# Editing a minibinder against an Ignicoccus nucleotidyltransferase-like protein

Target sequence: MTFTLDDLIYVMKKLQEAGLDAVIIGGTSVELEARNKKFSGDLDLFPTNHYALVEEDFFRTIADEEGWEYGHTGLGTPKMVAKGPKNEVEIEFYDNIMDFYVPDEILNEAKTVEIKGVKIKKVSPEDYVVLKSRSEDPEAISIIRGVKALADSGKITLNVRKIKERLELFPETDVPLMKKRLKEAGIDV

Starting minibinder, 67 residues: MNIYEQFKKYIQEGDTDGLKALADQHKEDNPKFADKFEKLREVVKENPDDIHAIVKLFQDIMHLVYR

Structure prediction before any mutation:
């Protein structure tokens, strides 16, 4: 599924008008950093003023009022198919549930980018690869390798020292596997 | 029903007794982390309407204990 920058802006503005504050935590964050005008896959959001784990009625109401399809992620959190100006945008909302974990520090330090007057919060590329290194997604290492390639080509900046620091936000028992996956993807920390 | 589904149900229903019982059950099942579940129980008892504090604490505990 592919959507444009205009689709992203439209959808984020609608969510903000409905009272939702959220951080982009998925691959769209890297695509924005690379200044892409088209985005692939889902738009993955972590709400910061509502809990996707327990506030299903809030999210369902947004979808109902906008005429967007409503469903659930594999974690049981809300999912929507939003209608952008040009393309549909599949939105997945996340919360800290089961093995899924986003430290508060990552959310609090999210970057704000302003595009055509709309303020959008996203994780840094460093925090994205750190979060992805913990993911059970079978494609996680390949995805991180792709981020490394973007940095090697100069399309984004990826600070390896910052990546090493951000691993400290996770329990000590998680860190060895995260480091191993990062190293397999070409990021030696 | 897993612990997350039980927690979600009790929060949505406002079932304070269910939340306390859930904390007590998992405290007994996890003696190494008993203090964490006791703190959850205390927050539920003393601040039953502070949903944000309860959910945040639950999420922090789950990340440390069960992952």
């Amino acid at each position: 599924m592919t959507f444009t920058l205009d689709d992203l802006i439209y959808v984020m503005k609608k969510l903000q008008e409905a009272g939702l504050d959220a951080v982009i935590i998925g691959g769209t964050s890297v695509e924005l950093e690379a200044r892409n005008k088209k985005f692939s896959g889902d738009l993955d959001l972590f709400p910061t003023n509502h809990y996707a784990l327990v506030e299903e009625d809030f999210f369902r109401t947004i979808a109902d009022e906008e005429g967007w399809e409503y469903g659930h992620t594999g974690l049981g959190t809300p999912k929507m198919v939003a209608k952008g100006p040009k393309n549909e945008v599949e939105i997945e909302f996340y919360d800290n549930i089961m093995d899924f974990y986003v430290p508060d520090e990552i959310l609090n330090e999210a970057k704000t980018v302003e595009i055509k007057g709309v303020k959008i919060k996203k994780v840094s590329p460093e925090d994205y690869v750190v979060l992805k290194s913990r993911s059970e997604d079978p494609e996680a290492i390949s995805i991180i390798r792709g981020v490394k390639a973007l940095a090697d080509s100069g399309k984004i900046t990826l600070n390896v020292r910052k990546i090493k620091e951000r691993l400290e936000l996770f329990p000590e028992t998680d860190v060895p596997l995260m480091k191993k996956r990062l190293k397999e993807a070409g990021i030696d920390v | 029903m897993n612990i997350y589904e039980q927690f979600k149900k009790y929060i949505q229903e406002g079932d304070t007794d269910g939340l306390k019982a859930l904390a007590d059950q998992h405290k007994e099942d996890n003696p190494k982390f008993a203090d964490k579940f006791e703190k959850l129980r205390e927050v539920v008892k003393e601040n039953p309407d502070d949903i944000h504090a309860i959910v945040k604490l639950f999420q922090d505990i789950m990340h440390l204990v069960y992952r």

The site on the target, a nucleotidyltransferase-like protein from Ignicoccus, was built mostly from loops. It offered a largely hydrophobic surface of Tyr51, Leu53, Val54, Ile97 and Met98, accompanied by the acidic residues Glu55, Glu56, Asp95 and Asp104. The starting binder met this surface with helices 1 and 4, and its C-terminal end reached target Tyr101, Pro171, Thr173 and Asp174.

All structures and outcomes here were predicted by a model, and none was measured in an experiment. Each round changed the working design, meaning the best one up to that point, and was compared with it. Edits always refer to binder residues.

## Round 1: Arg67Val

Arg67Val left the prediction about level with the starting design. The binder's terminal arginine had formed a hydrogen bond to target Thr173 and a salt bridge with target Asp174. Valine could make neither and rested against target Asp99 instead. The polar contacts at this chain end probably contributed little, or the new contact made up for them. The edit was not kept.

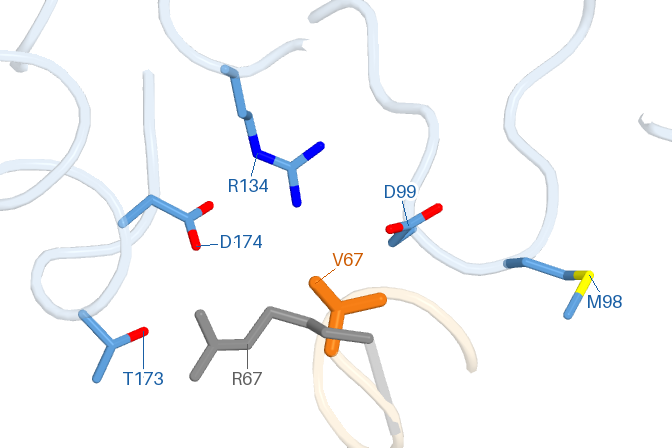
Arg67Val near target Asp99, Thr173 and Asp174, with the old side chain in gray, the new one in orange and target residues in blue. Here and below, any dashes link polar atoms that lie close in one sampled model; a bond that most other predictions lack is treated as absent in the text.

## Round 2: Lys56Glu

The predicted effect of Lys56Glu was negative. Binder Lys56, on helix 4, had paired with target Asp104 in a salt bridge, and with glutamate there the model could not place the binder reliably. The likely cause was that an attraction became a repulsion between carboxylates. The working design kept its lysine.

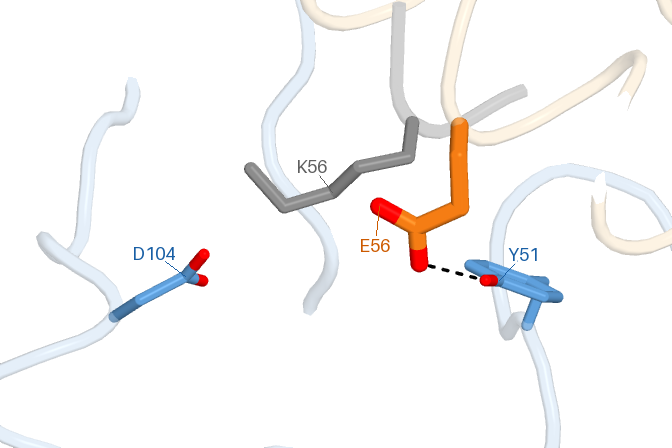
Lys56Glu beside target Tyr51 and Asp104.

## Round 3: Lys56Glu + Gln59Glu

Lys56Glu + Gln59Glu scored far below the working design. Besides reversing the charge opposite target Asp104, it replaced binder Gln59, which had lain against target Tyr51 and hydrogen-bonded to target Asp95 and the Asn96 backbone. No dependable complex emerged. Glutamate lacks the hydrogen-bond donor of glutamine's amide, and a further negative charge facing this acidic surface plausibly deepened the penalty. Both edits were dropped.

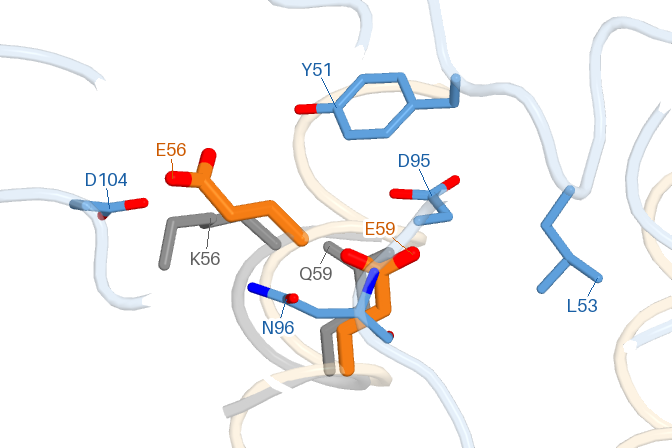
Lys56Glu + Gln59Glu with target Tyr51, Asp95, Asn96 and Asp104.

## Round 4: Lys56Glu + Arg67Ala

With Lys56Glu + Arg67Ala, the design was less likely to bind, by the model. The edits removed the side chains that had formed salt bridges with target Asp104 and Asp174, and the binder's position became uncertain. The outcome resembled that of Lys56Glu alone, so the charge reversal could have been enough to explain it. The starting sequence remained the working design.

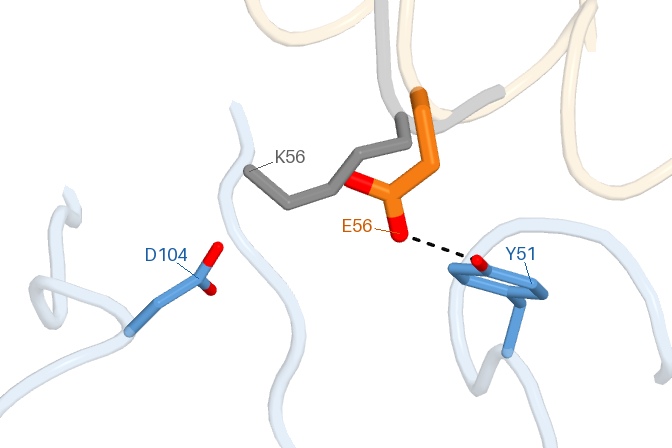
The Lys56Glu edit of this pair, shown with target Tyr51 and Asp104.

## Round 5: Lys8Arg

Lys8Arg came out ahead in the prediction. On binder helix 1, lysine had formed a salt bridge with target Glu56. Arginine preserved it, added a hydrogen bond to the backbone of target Leu53 and leaned on target Val54. Its longer reach and broad guanidinium group may have let it engage more of this loop at once. Binder Arg67 lost its hydrogen bond to target Thr173, but the edit was carried forward.

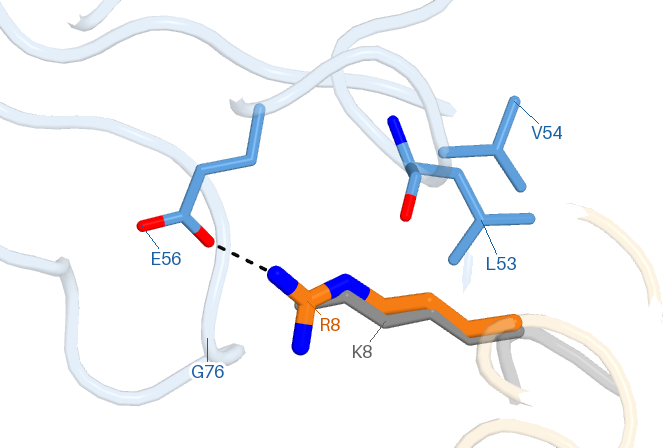
Lys8Arg among target Leu53, Val54, Glu56 and Gly76.

## Round 6: Val55Ala

Val55Ala scored below the new working design and was discarded. Both valine and alanine touched target Tyr51 from helix 4. Contacts even appeared elsewhere, between binder Arg8 and target Leu53, and from binder Ile51 and His52 to target Glu55. The contacts therefore did not explain the decline, although a lone methyl group may have filled the space beside the tyrosine less well.

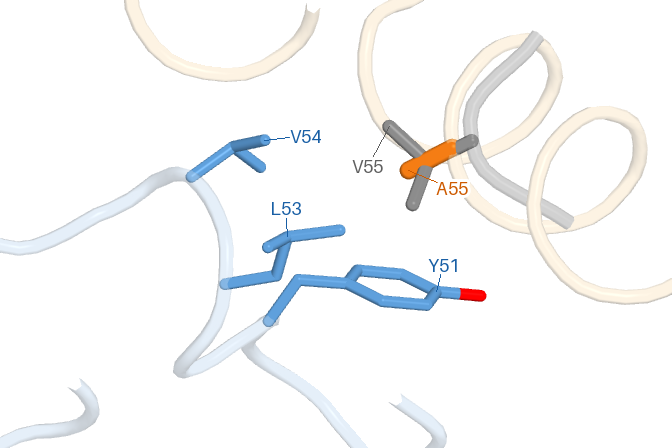
Val55Ala facing target Tyr51, Leu53 and Val54.

## Round 7: His52Lys

His52Lys came out behind in the prediction. Histidine on binder helix 4 had rested on target Tyr51, and lysine did the same, without picking up a salt bridge to any of the target's acids. The unchanged partner left the cause unclear, though a flat imidazole may have suited the aromatic ring better than a flexible chain. Histidine stayed.

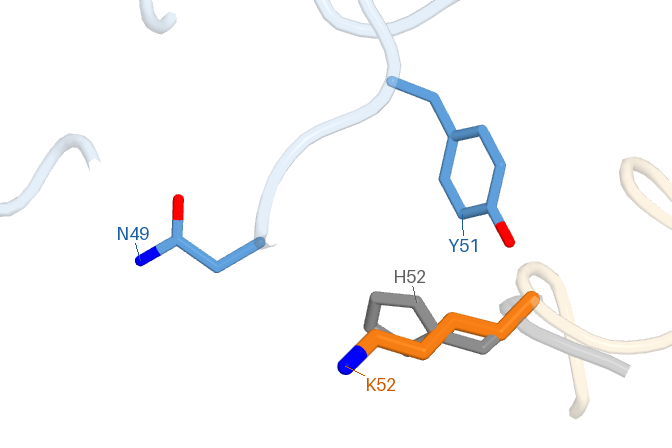
His52Lys next to target Asn49 and Tyr51.

## Round 8: Val55Thr

For Val55Thr, the predicted effect was positive. Valine had contacted target Tyr51 in the working design, whereas threonine reached target Val54 as well. Binder Arg8 also settled against target Leu53 and Gly76, and binder His52 gained a hydrogen bond to target Glu55. Unlike alanine, threonine retains valine's branched shape, which may have preserved the fit while adding polarity, although no hydrogen bond from its hydroxyl to the target was seen. The working design now carried Lys8Arg + Val55Thr.

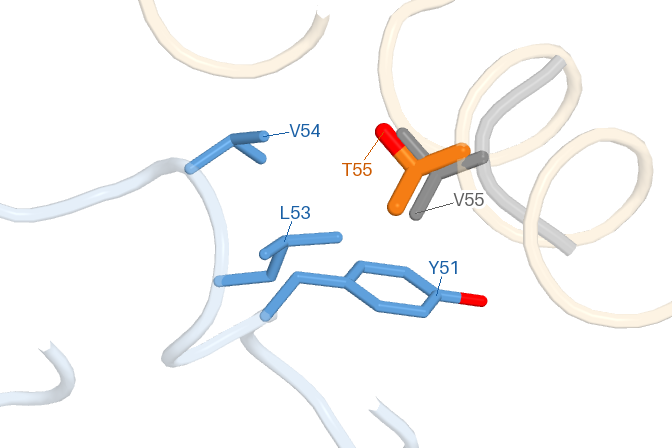
Val55Thr against target Tyr51, Leu53 and Val54.

## Round 9: Lys56Glu

Applied to the updated working design, Lys56Glu made it far less likely to bind, by the model. The salt bridge with target Asp104 disappeared, and the glutamate only grazed target Tyr51. The binder moved on the site, separating its His63 from target Pro171 and its Tyr66 from target Met98. Repulsion from target Asp104 was again the likely cause, and the edit was rejected.

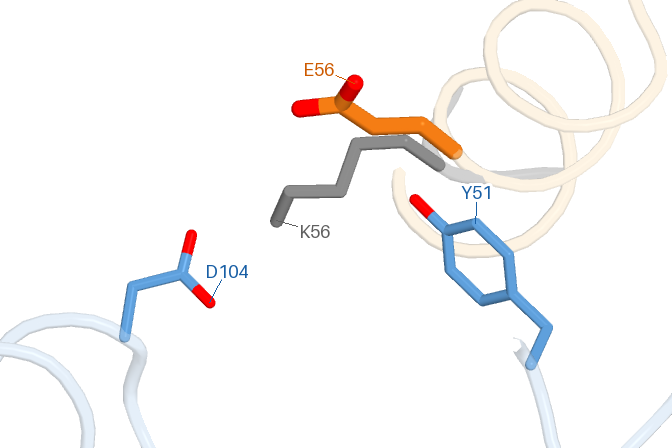
Lys56Glu in the updated design, with target Tyr51 and Asp104.

## Round 10: Arg8Lys

The reversion Arg8Lys scored about even with the working design. Arginine had been hydrogen-bonding to the backbones of target Leu53 and Leu75 while touching target Leu53 and Gly76. Lysine exchanged these contacts for a salt bridge with target Glu56. With binder Thr55 present, either arrangement seemed adequate, which suggested that arginine's earlier advantage depended on its surroundings. Arginine was retained.

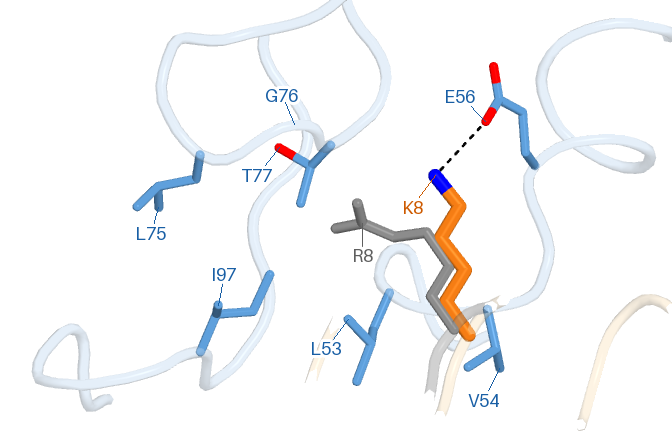
Arg8Lys with target Leu53, Glu56, Leu75 and Gly76.

## Round 11: Gln59Lys

Gln59Lys made no appreciable difference to the prediction. Lysine stayed against target Tyr51 and replaced glutamine's hydrogen bonds to target Asp95 and Asn96 with a salt bridge to Asp95. Binder His52 gained packing with target Glu55, and binder His63 a hydrogen bond to target Tyr101. However, binder Lys56 parted from target Asp104, as did binder Tyr66 from target Met98. Gains and losses apparently cancelled, and the edit was not adopted.

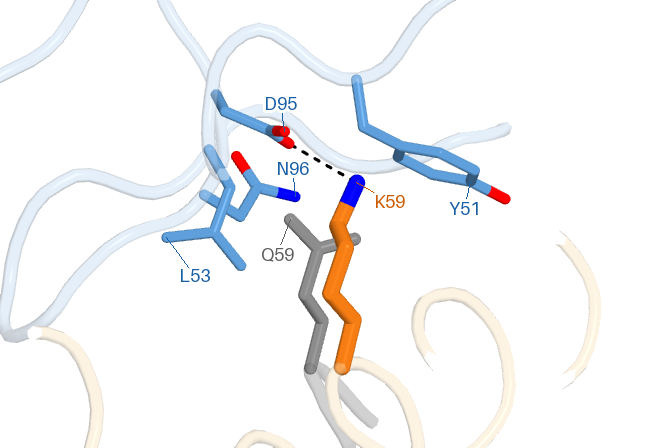
Gln59Lys near target Tyr51, Asp95 and Asn96.

## Round 12: Phe58Arg

Phe58Arg had a strongly negative predicted effect. The phenylalanine on binder helix 4 had sat against target Leu53, and the model found no convincing placement for the arginine variant. Although the site was rich in acids, this position faced a hydrophobic side chain, where burying a charge was probably costly. Losing the ring might also have disturbed the binder's own fold. Phenylalanine stayed.

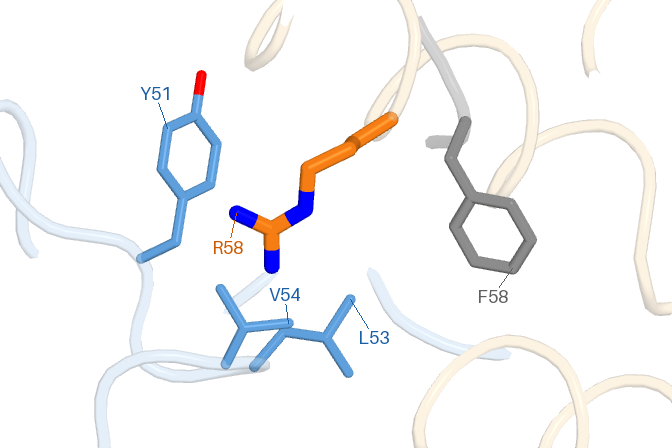
Phe58Arg overlaid on the earlier design's pose, with target Tyr51, Leu53 and Val54.

## Round 13: His52Ala + Thr55Tyr

His52Ala + Thr55Tyr came out far behind in the prediction and was set aside. Binder His52 had touched target Tyr51 and hydrogen-bonded to target Glu55, while binder Thr55 had fitted against target Tyr51 and Val54. The variant gave no trustworthy bound arrangement. Alanine could have left a gap and tyrosine could have crowded a small space, but their effects could not be separated.

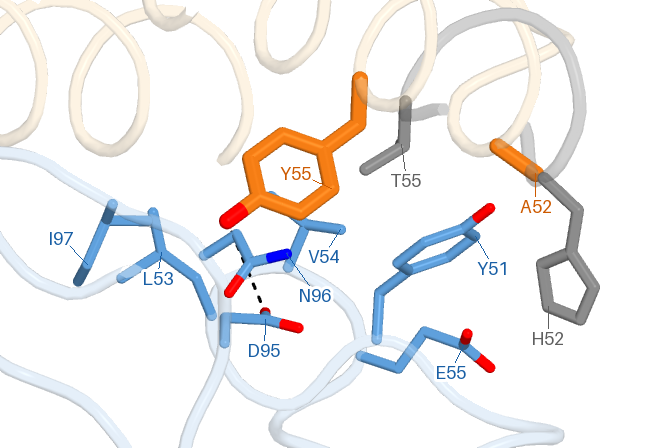
His52Ala + Thr55Tyr with target Tyr51, Val54, Glu55 and neighboring residues.

## Round 14: Ile11Gln + Thr55Ser

By the model, Ile11Gln + Thr55Ser was much less likely to bind. Binder Ile11 and Thr55 had converged on target Val54 from helices 1 and 4, and after the edits the complex could not be predicted with confidence. Glutamine introduced a polar amide and serine removed a methyl group, so either or both may have weakened the nonpolar cover over that valine. Neither was kept.

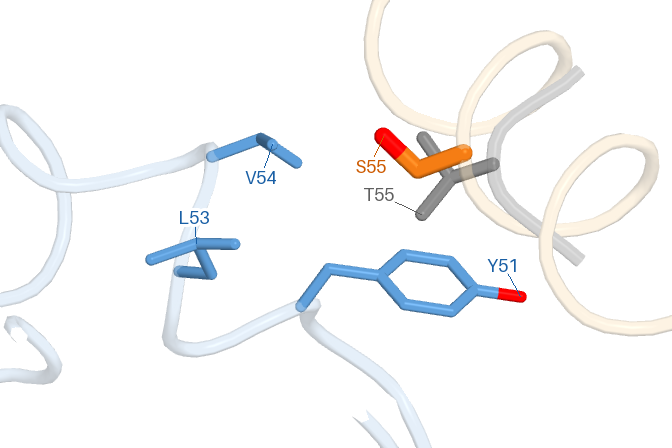
The Thr55Ser edit of this pair, beside target Tyr51, Leu53 and Val54.

## Round 15: Phe58Tyr + His63Phe

Phe58Tyr + His63Phe scored far below the working design. Binder Phe58 had contacted target Leu53, but tyrosine found no consistent partner. Binder Phe63 kept histidine's contacts with target Tyr101 and Pro171 and added target Arg134. Elsewhere, binder Arg67 gained a salt bridge with target Asp174, and binder Tyr66 left target Met98. A hydroxyl in a nonpolar setting at position 58 was one plausible cause, though neither edit was tested alone. Both were dropped.

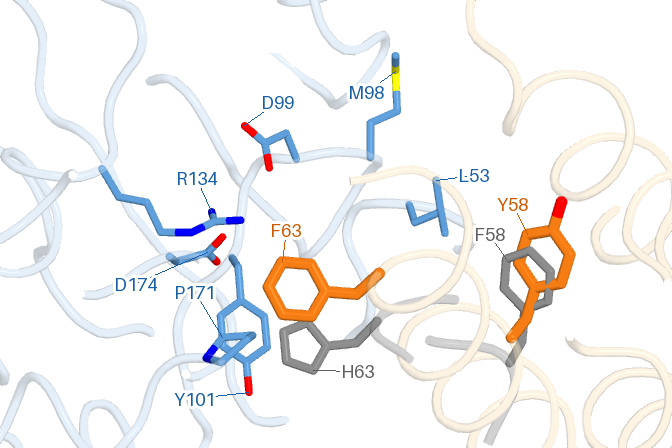
Phe58Tyr + His63Phe with target Leu53, Tyr101, Arg134 and Pro171.

## Round 16: Phe7Glu

The predicted effect of Phe7Glu was negative. The ring on binder helix 1 had covered target Leu53 and Val54, while glutamate reached only Leu53. The binder repositioned, bringing its Ile3 and His26 to target Met98 and its Tyr4 to target Leu75. In exchange, binder Tyr4 lost its hydrogen bond to the target Met98 backbone, binder Arg8 left target Gly76, and binder Phe58 left target Leu53. The new contacts seemingly could not repay the lost hydrophobic fit, and the working design stood.

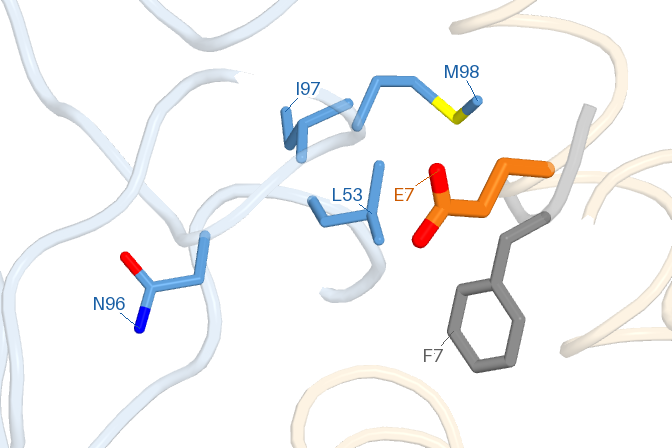
Phe7Glu with the old binder overlaid on the new pose, near target Leu53, Ile97 and Met98.

## Round 17: Gln59Leu + His63Asn

Gln59Leu + His63Asn scored above the working design, and both edits were carried forward. Leucine stayed on target Tyr51 but gave up glutamine's hydrogen bonds to target Asp95 and Asn96. Asparagine lost histidine's contact with target Pro171, while both touching and hydrogen-bonding to target Tyr101. Binder Arg67 gained hydrogen bonds to the backbones of target Met98 and Phe100.

There were apparent costs too. Binder Tyr4 and Arg8 lost their hydrogen bonds to the backbones of target Met98 and Leu53, respectively. Target Asp104 lost its salt bridge with binder Lys56 and lay near the like charge of binder Asp60. Nonpolar packing on target Tyr51 or the new bonds around target Tyr101 may have outweighed these, but neither edit could be credited alone.

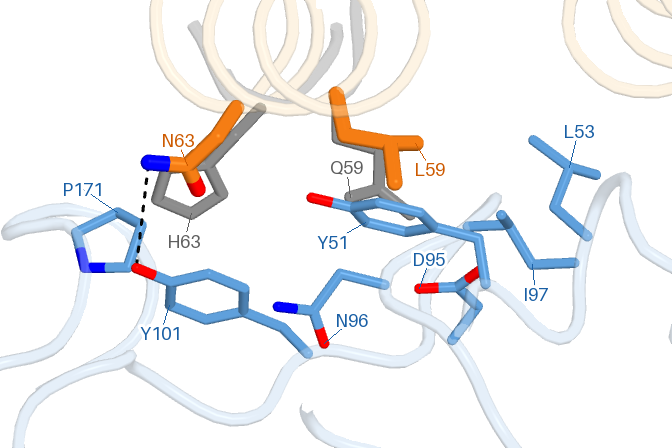
Gln59Leu + His63Asn with target Tyr51, Asp95, Asn96, Tyr101 and Pro171.

## Round 18: Phe7Leu

Phe7Leu came out far behind in the prediction and was not kept. Binder Phe7 had spanned target Leu53 and Val54, and with leucine the model did not settle on a credible complex. Together with the glutamate result, this suggested that hydrophobic character alone was insufficient and that the ring's size and flat shape mattered.

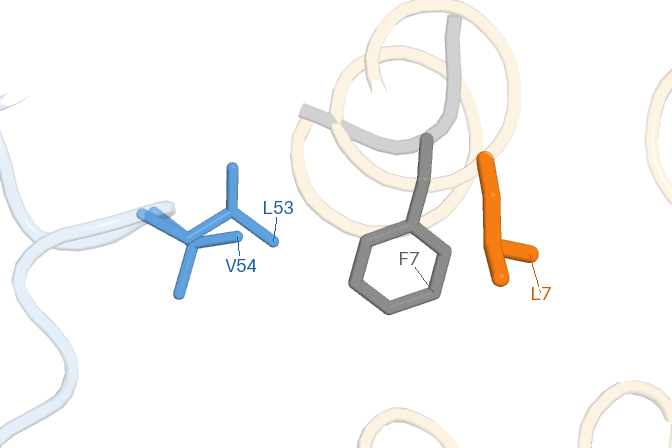
Phe7Leu overlaid on the earlier design's pose, beside target Leu53 and Val54.

## The final design

The best design came from round 17 and carried Lys8Arg + Val55Thr + Gln59Leu + His63Asn. By the model, it was far more likely to bind than the starting design, and its interface was predicted with confidence.

Final sequence: MNIYEQFRKYIQEGDTDGLKALADQHKEDNPKFADKFEKLREVVKENPDDIHAITKLFLDIMNLVYR

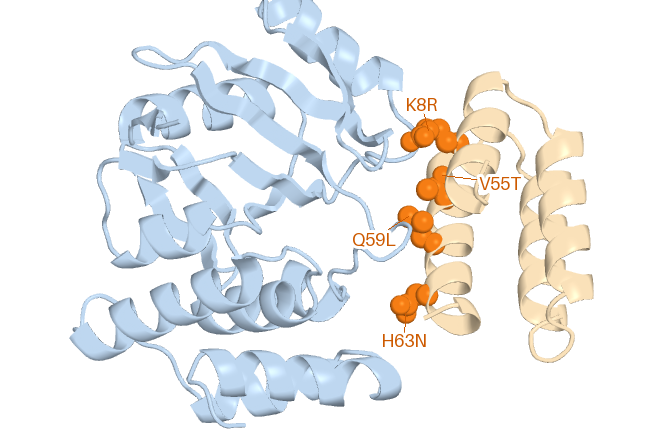
The whole final complex, with the target in pale blue, the binder in pale orange and the side chains that differ from the start as orange spheres.

## What this target wants from a binder

The predictions favored a closely fitted cover over target Tyr51, Leu53 and Val54. On the binder, that meant phenylalanine at position 7 and a small branched residue at 55, where threonine led valine and alanine trailed it. The best design also kept binder Phe58 and Ile11, binder His52 against target Tyr51 and Glu55, and the unedited binder Tyr4 on target Ile97 and Met98.

Around this core, the model allowed more freedom. Binder position 8 suited a positive side chain, with arginine matching or leading lysine. Position 59 accepted glutamine or lysine, and did best as leucine paired with Asn63, which hydrogen-bonded to target Tyr101.

The predictions disfavored glutamate at binder position 56, opposite target Asp104, especially with another at 59. Since the best design lacked the salt bridge at 56, avoiding an acid there seemed to matter more than keeping the pairing. They also argued against charges at binder positions 7 and 58, lysine at 52, and replacing the ring at 7 with a smaller aliphatic side chain.